User: The target is a phosphotyrosine protein phosphatase I domain-containing protein from unclassified Candidatus Rokubacteria.

Target sequence: MNFLFVCTGNVSRSPAAEAVFQDLTSGRYGIRSAGISRFCPRPLSRDDVGWADVVAVMEGDHRAFIVERWPDAASKVRVLEIEDRYHRHDPVLLRLLEAKLGTLLAEIEGGGMIGT

Starting antibody Fv, numbered sequentially along each chain, heavy (HC) and light (LC): VH: EVQLVESGGGLVQPGGSLRLSCAASGFTDKYGSDNWVRQAPGKGLEWVGEIIDISDFPTTHYAESVKGRFTISRDDSKNSLYLQMNSLKTEDTAVYYCAREEDYIPRASSRRGRGDPWGQGTTVTVSS VL: DIVMTQTPLSLSVTPGQPASISCKSSQSLDNDNYPIQLNWVLQKPGQSPQRLIYEVSNRASGVPDRFSGSGSGTDFTLKISRVEAEDVGVYYCMQNRKPRTFGQGTKLEIK

Co-folded model of the target and the binder:
Amino acid sequence: MNFLFVCTGNVSRSPAAEAVFQDLTSGRYGIRSAGISRFCPRPLSRDDVGWADVVAVMEGDHRAFIVERWPDAASKVRVLEIEDRYHRHDPVLLRLLEAKLGTLLAEIEGGGMIGT
Amino acid sequence: EVQLVESGGGLVQPGGSLRLSCAASGFTDKYGSDNWVRQAPGKGLEWVGEIIDISDFPTTHYAESVKGRFTISRDDSKNSLYLQMNSLKTEDTAVYYCAREEDYIPRASSRRGRGDPWGQGTTVTVSS
Amino acid sequence: DIVMTQTPLSLSVTPGQPASISCKSSQSLDNDNYPIQLNWVLQKPGQSPQRLIYEVSNRASGVPDRFSGSGSGTDFTLKISRVEAEDVGVYYCMQNRKPRTFGQGTKLEIK
Repeated sequence: MNFLFVCTGNVSRSPAAEAVFQDLTSGRYGIRSAGISRFCPRPLSRDDVGWADVVAVMEGDHRAFIVERWPDAASKVRVLEIEDRYHRHDPVLLRLLEAKLGTLLAEIEGGGMIGT
Repeated sequence: EVQLVESGGGLVQPGGSLRLSCAASGFTDKYGSDNWVRQAPGKGLEWVGEIIDISDFPTTHYAESVKGRFTISRDDSKNSLYLQMNSLKTEDTAVYYCAREEDYIPRASSRRGRGDPWGQGTTVTVSS
Repeated sequence: DIVMTQTPLSLSVTPGQPASISCKSSQSLDNDNYPIQLNWVLQKPGQSPQRLIYEVSNRASGVPDRFSGSGSGTDFTLKISRVEAEDVGVYYCMQNRKPRTFGQGTKLEIK
């Protein structure tokens, strides 16, 4: 099962989510991160969206970007609601991610997409 | 509204060095590209290079004609962009402009300025 | 590098008449992820450049509606429906891939 984390710049929230999720899952899932800014180091691609079984985004704007370009992906997008205001290693960001990704993981493993 | 002001131009001999500055007044979004563009006397516009500074490790790109001689940097605390020019040639004689290119991102509640501002320019003359 | 070719390089237009400037790119500027990054820039006599049109067809703030842009792929056009004396200057198209490149410029004069 493959997870894609998306924020705007791919420098703070989505790399932090990648690291936190790697730890929560002990590496048993595929994990990528990307950004929707055309100036970011790893811009989101069609191949990333196709590769992912779950696309976890930080804001509604990220979901809107994805759904506009790839409407078939809408059902696999989850919005974490994490603002663009944290440095990558900010302890507040890490705690938010631990809580929100823990909930997401429980939903997925508890009978969501994993049972397919 | 963002305004850009270049400074540091002047007369310099071939092989010399010069540092240009571009000060921004007003707020600039971190998702964008800061550019240098030049115009030789009586000629068109030529892109010189850019800095994209959305992380701790900014990315730079340069036109082939200046690669290895020019360096772009940014100081976020001063909201300023710099062009360090080394090994100057007579062909580098131009008016140098800074310009900002905004990122286009769909935002549900955000209103973004649609100006990609240009500065007024600073003149560099490279001659013996 | 993407070469941007403007035609004509010079225009002399009677006030009130239309003008049209063509910009052709050596490669398609189409993009699946983002709006096409094709801009028009005007440099009036003695002034710095300023953006006229962004993303092919959007007028920058303060630009009169007599200016319009269109195109896709490799072919782009700037039109002025009724040329006025204040429209004199040099018009450049610009693409935003790396390296960023400009057309040669089109000088617009009043006849």

All structures and binding outcomes here are computed predictions, not laboratory measurements.

What happens in the first trial, with HC Y31H, E102Y and P106H?

Model: The modelled interface deteriorates sharply. HC Tyr31 originally rests against target Thr8 and Gly9 and hydrogen-bonds to Asp84, while the other two positions only graze the target. Losing that tyrosine is a plausible cause, but the variant cannot be placed reliably, and no swap is isolated.

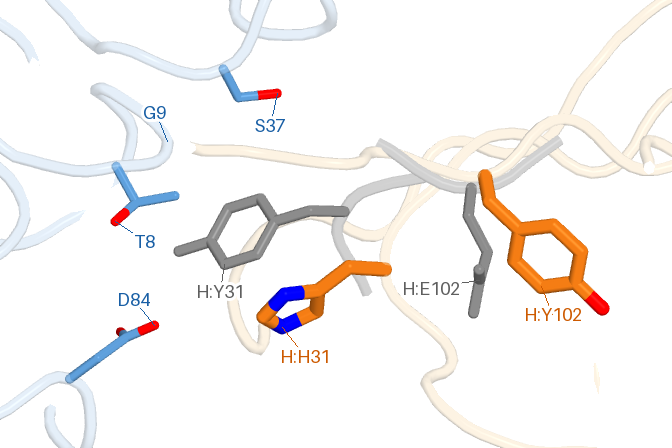
HC Y31H and E102Y near target Thr8, Gly9 and Asp84, with old side chains gray, new ones orange and target residues blue. In every panel, a dashed line is a polar contact in that particular model; only those that persist from model to model count as bonds in the text.

User: What about HC I54V on the starting design?

Model: It is inferior by the score. Isoleucine reaches target Cys40, whereas the shorter valine meets Phe39 instead. HC Asp103 also loses its salt bridge to target Arg38, so part of the cost may be indirect.

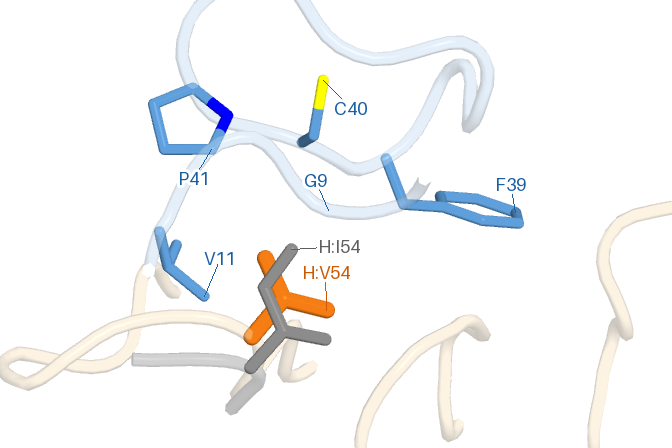
HC I54V beside target Phe39 and Cys40.

User: And HC S33Y with S55T?

Model: This pair is far inferior by the score. The original serines, HC Ser33 and Ser55, touch target Phe39 and Val11 respectively. Tyrosine may be too bulky beside Phe39, but with no dependable model of the complex, neither swap can be singled out.

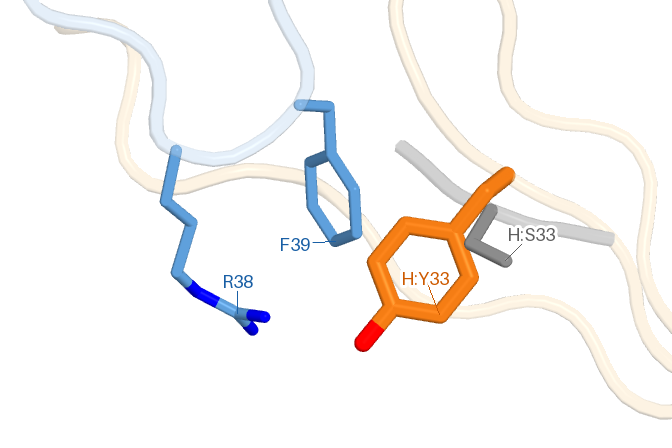
HC S33Y, overlaid on the earlier pose, with target Arg38 and Phe39.

User: How do HC Y31N, S55D and D103N fare?

Model: The modelled interface deteriorates severely, and the starting Fv remains the working design. The swaps remove both the HC Tyr31 ring and the charge that pairs HC Asp103 with target Arg38. Either loss could matter, though the variant's placement is too uncertain to show new contacts.

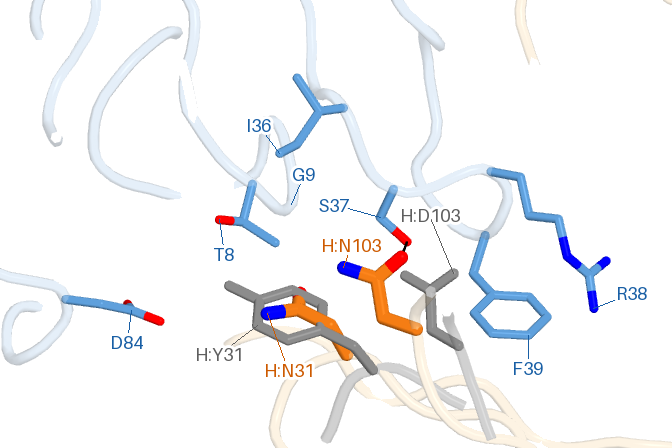
HC D103N and Y31N with target Thr8, Ser37, Arg38 and Asp84.

User: What comes of HC F57Y and I105V with LC N33V?

Model: The modelled interface improves, and all three enter the working design. HC Tyr57 meets target Val11, where phenylalanine has no steady contact, and HC Val105 preserves the contact with target Ile36. LC Val33 gives up asparagine's hydrogen bond to the target Leu44 backbone and nestles against Phe65 and Trp70, while its own backbone still bonds to Arg69. Added hydrophobic contact probably helps, though the credit belongs to the group.

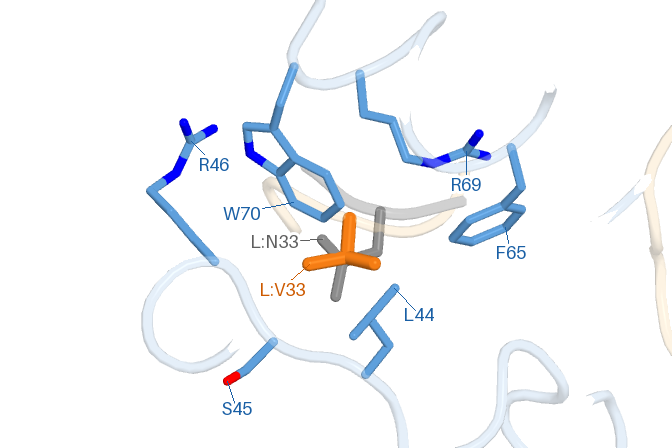
LC N33V among target Leu44, Phe65, Arg69 and Trp70.

User: From there, what does HC D103Y do?

Model: The result is inferior by the score. Aspartate hydrogen-bonds to target Ser37 and the Arg38 backbone, and forms a salt bridge with Arg38. Tyrosine lies against target Thr8, Ser37 and Phe39 without those bonds, suggesting that extra bulk cannot replace the polar pairing.

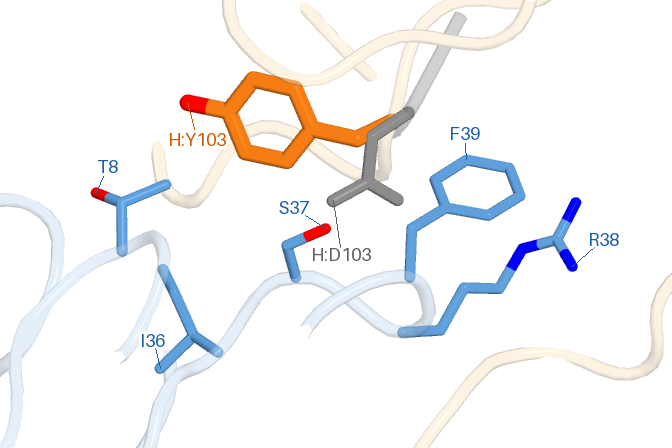
HC D103Y with target Thr8, Ser37, Arg38 and Phe39.

User: How about HC Y31T, S33I and E102Y?

Model: The modelled interface deteriorates. HC Ile33 still meets target Phe39, but HC Thr31 and Tyr102 make no lasting contact. Target Asp84 loses both its hydrogen bond from HC Tyr31 and its salt bridge with HC Lys30. That seems to outweigh gains elsewhere, including a salt bridge from HC Arg107 to target Asp61.

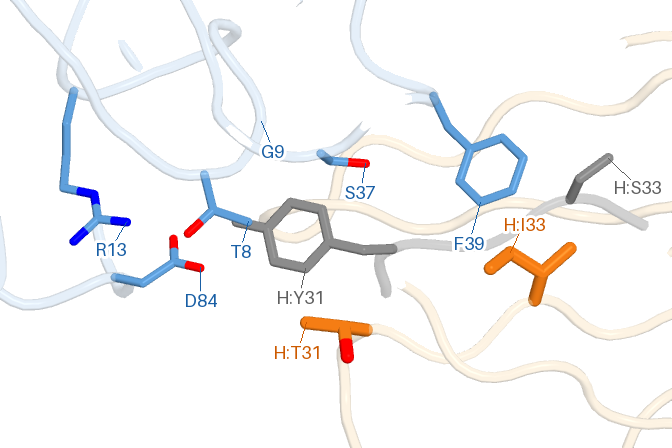
HC Y31T and S33I near target Thr8, Gly9, Phe39 and Asp84.

User: And HC I54V and D56G with LC R97E?

Model: They are about level by the score, so the working design stays. HC Asp56 only brushes target His87, and neither its replacement nor either residue at LC 97 engages the target. Here HC Val54 keeps target Val11, Phe39 and Cys40 and adds Gly9, which may explain why valine is tolerated this time.

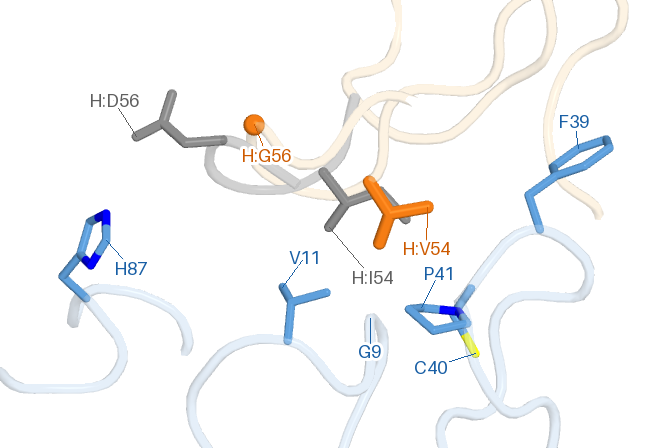
HC I54V and D56G with target Val11, Phe39, Cys40 and His87.

User: What does a trial of HC Y104F show?

Model: The modelled interface is essentially unchanged, and the swap is not kept. Neither ring contacts the target consistently, so the hydroxyl appears to matter little.

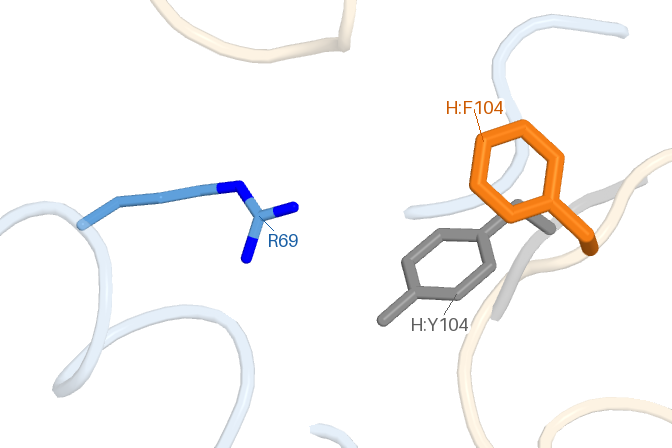
HC Y104F with target Arg69.

User: What about HC G32L and I52R with LC D32L?

Model: By the score, this variant is far inferior. HC Ile52 sits against target Phe39, while HC Gly32 and LC Asp32 only skim target Phe39 and Arg46 respectively. Extra bulk or charge beside Phe39 may be disruptive, but no trustworthy arrangement emerges to confirm it.

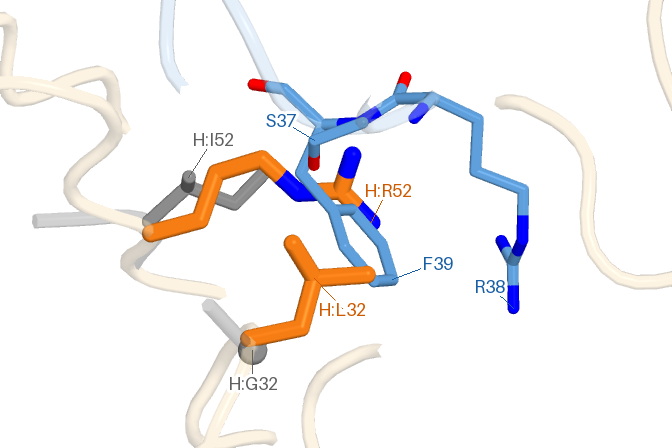
HC I52R and G32L, overlaid on the earlier pose, near target Ser37, Arg38 and Phe39.

User: How does HC S55Q fare alone?

Model: It is superior by the score and joins the working design. Serine now scarcely reaches target Val11 and Ser12, whereas glutamine rests on Val11 and hydrogen-bonds to Asp84, so its reach probably helps. HC Tyr57 and Pro106 also gain contacts with target Pro41 and Asp61 respectively.

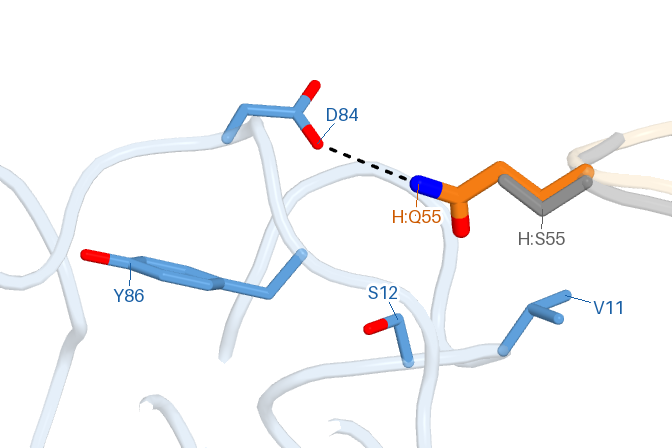
HC S55Q beside target Val11, Ser12 and Asp84.

User: And LC V33Y?

Model: The modelled interface deteriorates greatly. Tyrosine keeps valine's contacts with target Arg69 and Trp70, but leaves Phe65 for Ser45 and Arg46, bonding to the latter's backbone. HC Ile54 also loses target Cys40, and HC Pro106 loses target Asp61. The large ring may shift the whole binder where valine fits snugly.

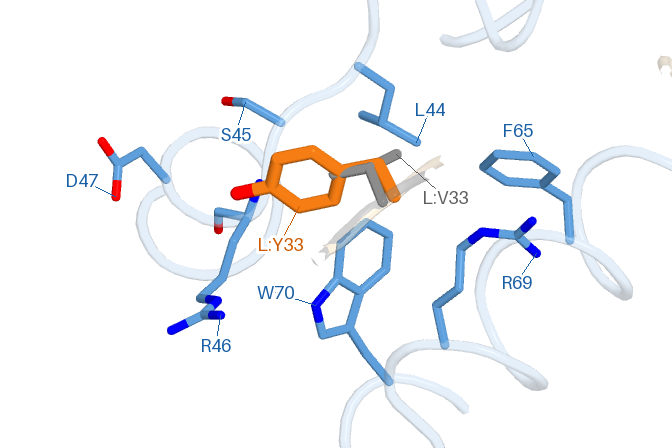
LC V33Y among target Ser45, Arg46, Phe65 and Trp70.

User: What follows from HC G32N with Q55D?

Model: The pair is superior by the score, and the working design takes both. HC Asn32, like glycine, only grazes target Phe39. HC Asp55 stays against target Val11 and hydrogen-bonds to Ser12 instead of Asp84, while HC Ile54 gains target Gly9 and HC Val105 loses target Ser37. The new bond may offset having a negative charge near target Asp84, but neither swap is isolated.

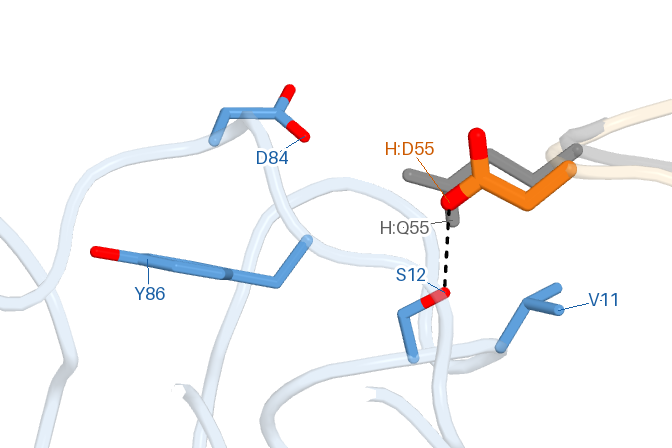
HC Q55D beside target Val11, Ser12 and Asp84.

User: What about HC D55Q with LC Y34W and R100W?

Model: That combination is inferior by the score. HC Gln55 keeps target Val11 but lacks the bond to Ser12. LC Trp34 retains tyrosine's contacts and adds target Leu44, while LC Trp100 removes a positive charge near target Arg38 without making contact itself. However, HC Asp103 loses its salt bridge to target Arg38, and HC Tyr57 loses target Pro41. The missing polar bonds may outweigh the gains.

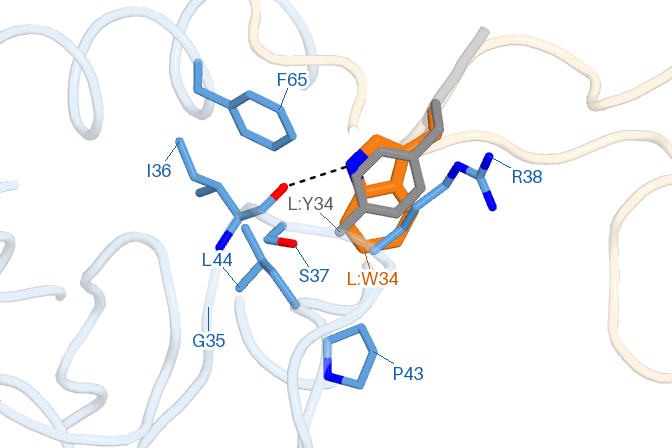
LC Y34W with target Ile36, Arg38, Pro43, Leu44 and Phe65.

User: Which design is best overall?

Model: The working design carrying HC G32N, S55D, F57Y and I105V with LC N33V. It is far superior to the start by the score, and its interface is predicted with confidence.

Its sequence: VH: EVQLVESGGGLVQPGGSLRLSCAASGFTDKYNSDNWVRQAPGKGLEWVGEIIDIDDYPTTHYAESVKGRFTISRDDSKNSLYLQMNSLKTEDTAVYYCAREEDYVPRASSRRGRGDPWGQGTTVTVSS VL: DIVMTQTPLSLSVTPGQPASISCKSSQSLDNDVYPIQLNWVLQKPGQSPQRLIYEVSNRASGVPDRFSGSGSGTDFTLKISRVEAEDVGVYYCMQNRKPRTFGQGTKLEIK

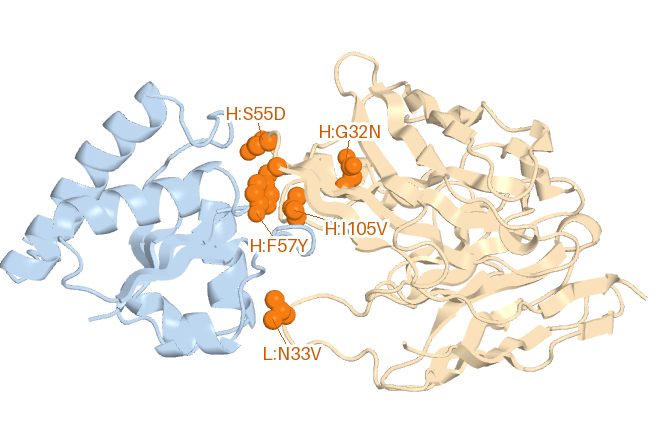
The whole final complex, with the target pale blue, the binder pale orange and side chains that differ from the start as orange spheres.

User: What does this target want from a binder?

Model: The predictions favor acidic side chains at HC 101 and 103 facing target Arg38, supported by LC Tyr34 and Gln37. Target Phe39 suits modest, uncharged neighbors such as HC Ser33 and Ile52. HC Lys30 and Tyr31 supply a positive charge and a hydrogen bond for target Asp84, with the ring covering Thr8 and Gly9.

Around target Val11, Cys40 and Pro41, they favor hydrophobic contact from HC Ile54 and Tyr57, plus a hydrogen-bonding side chain at HC 55. Target Phe65 and Trp70 suit a compact hydrophobic residue at LC 33.

They disfavor tyrosine at LC 33 or HC 103. Less certainly, since those swaps come in groups, they also disfavor replacing HC Tyr31 or crowding target Phe39 with large side chains.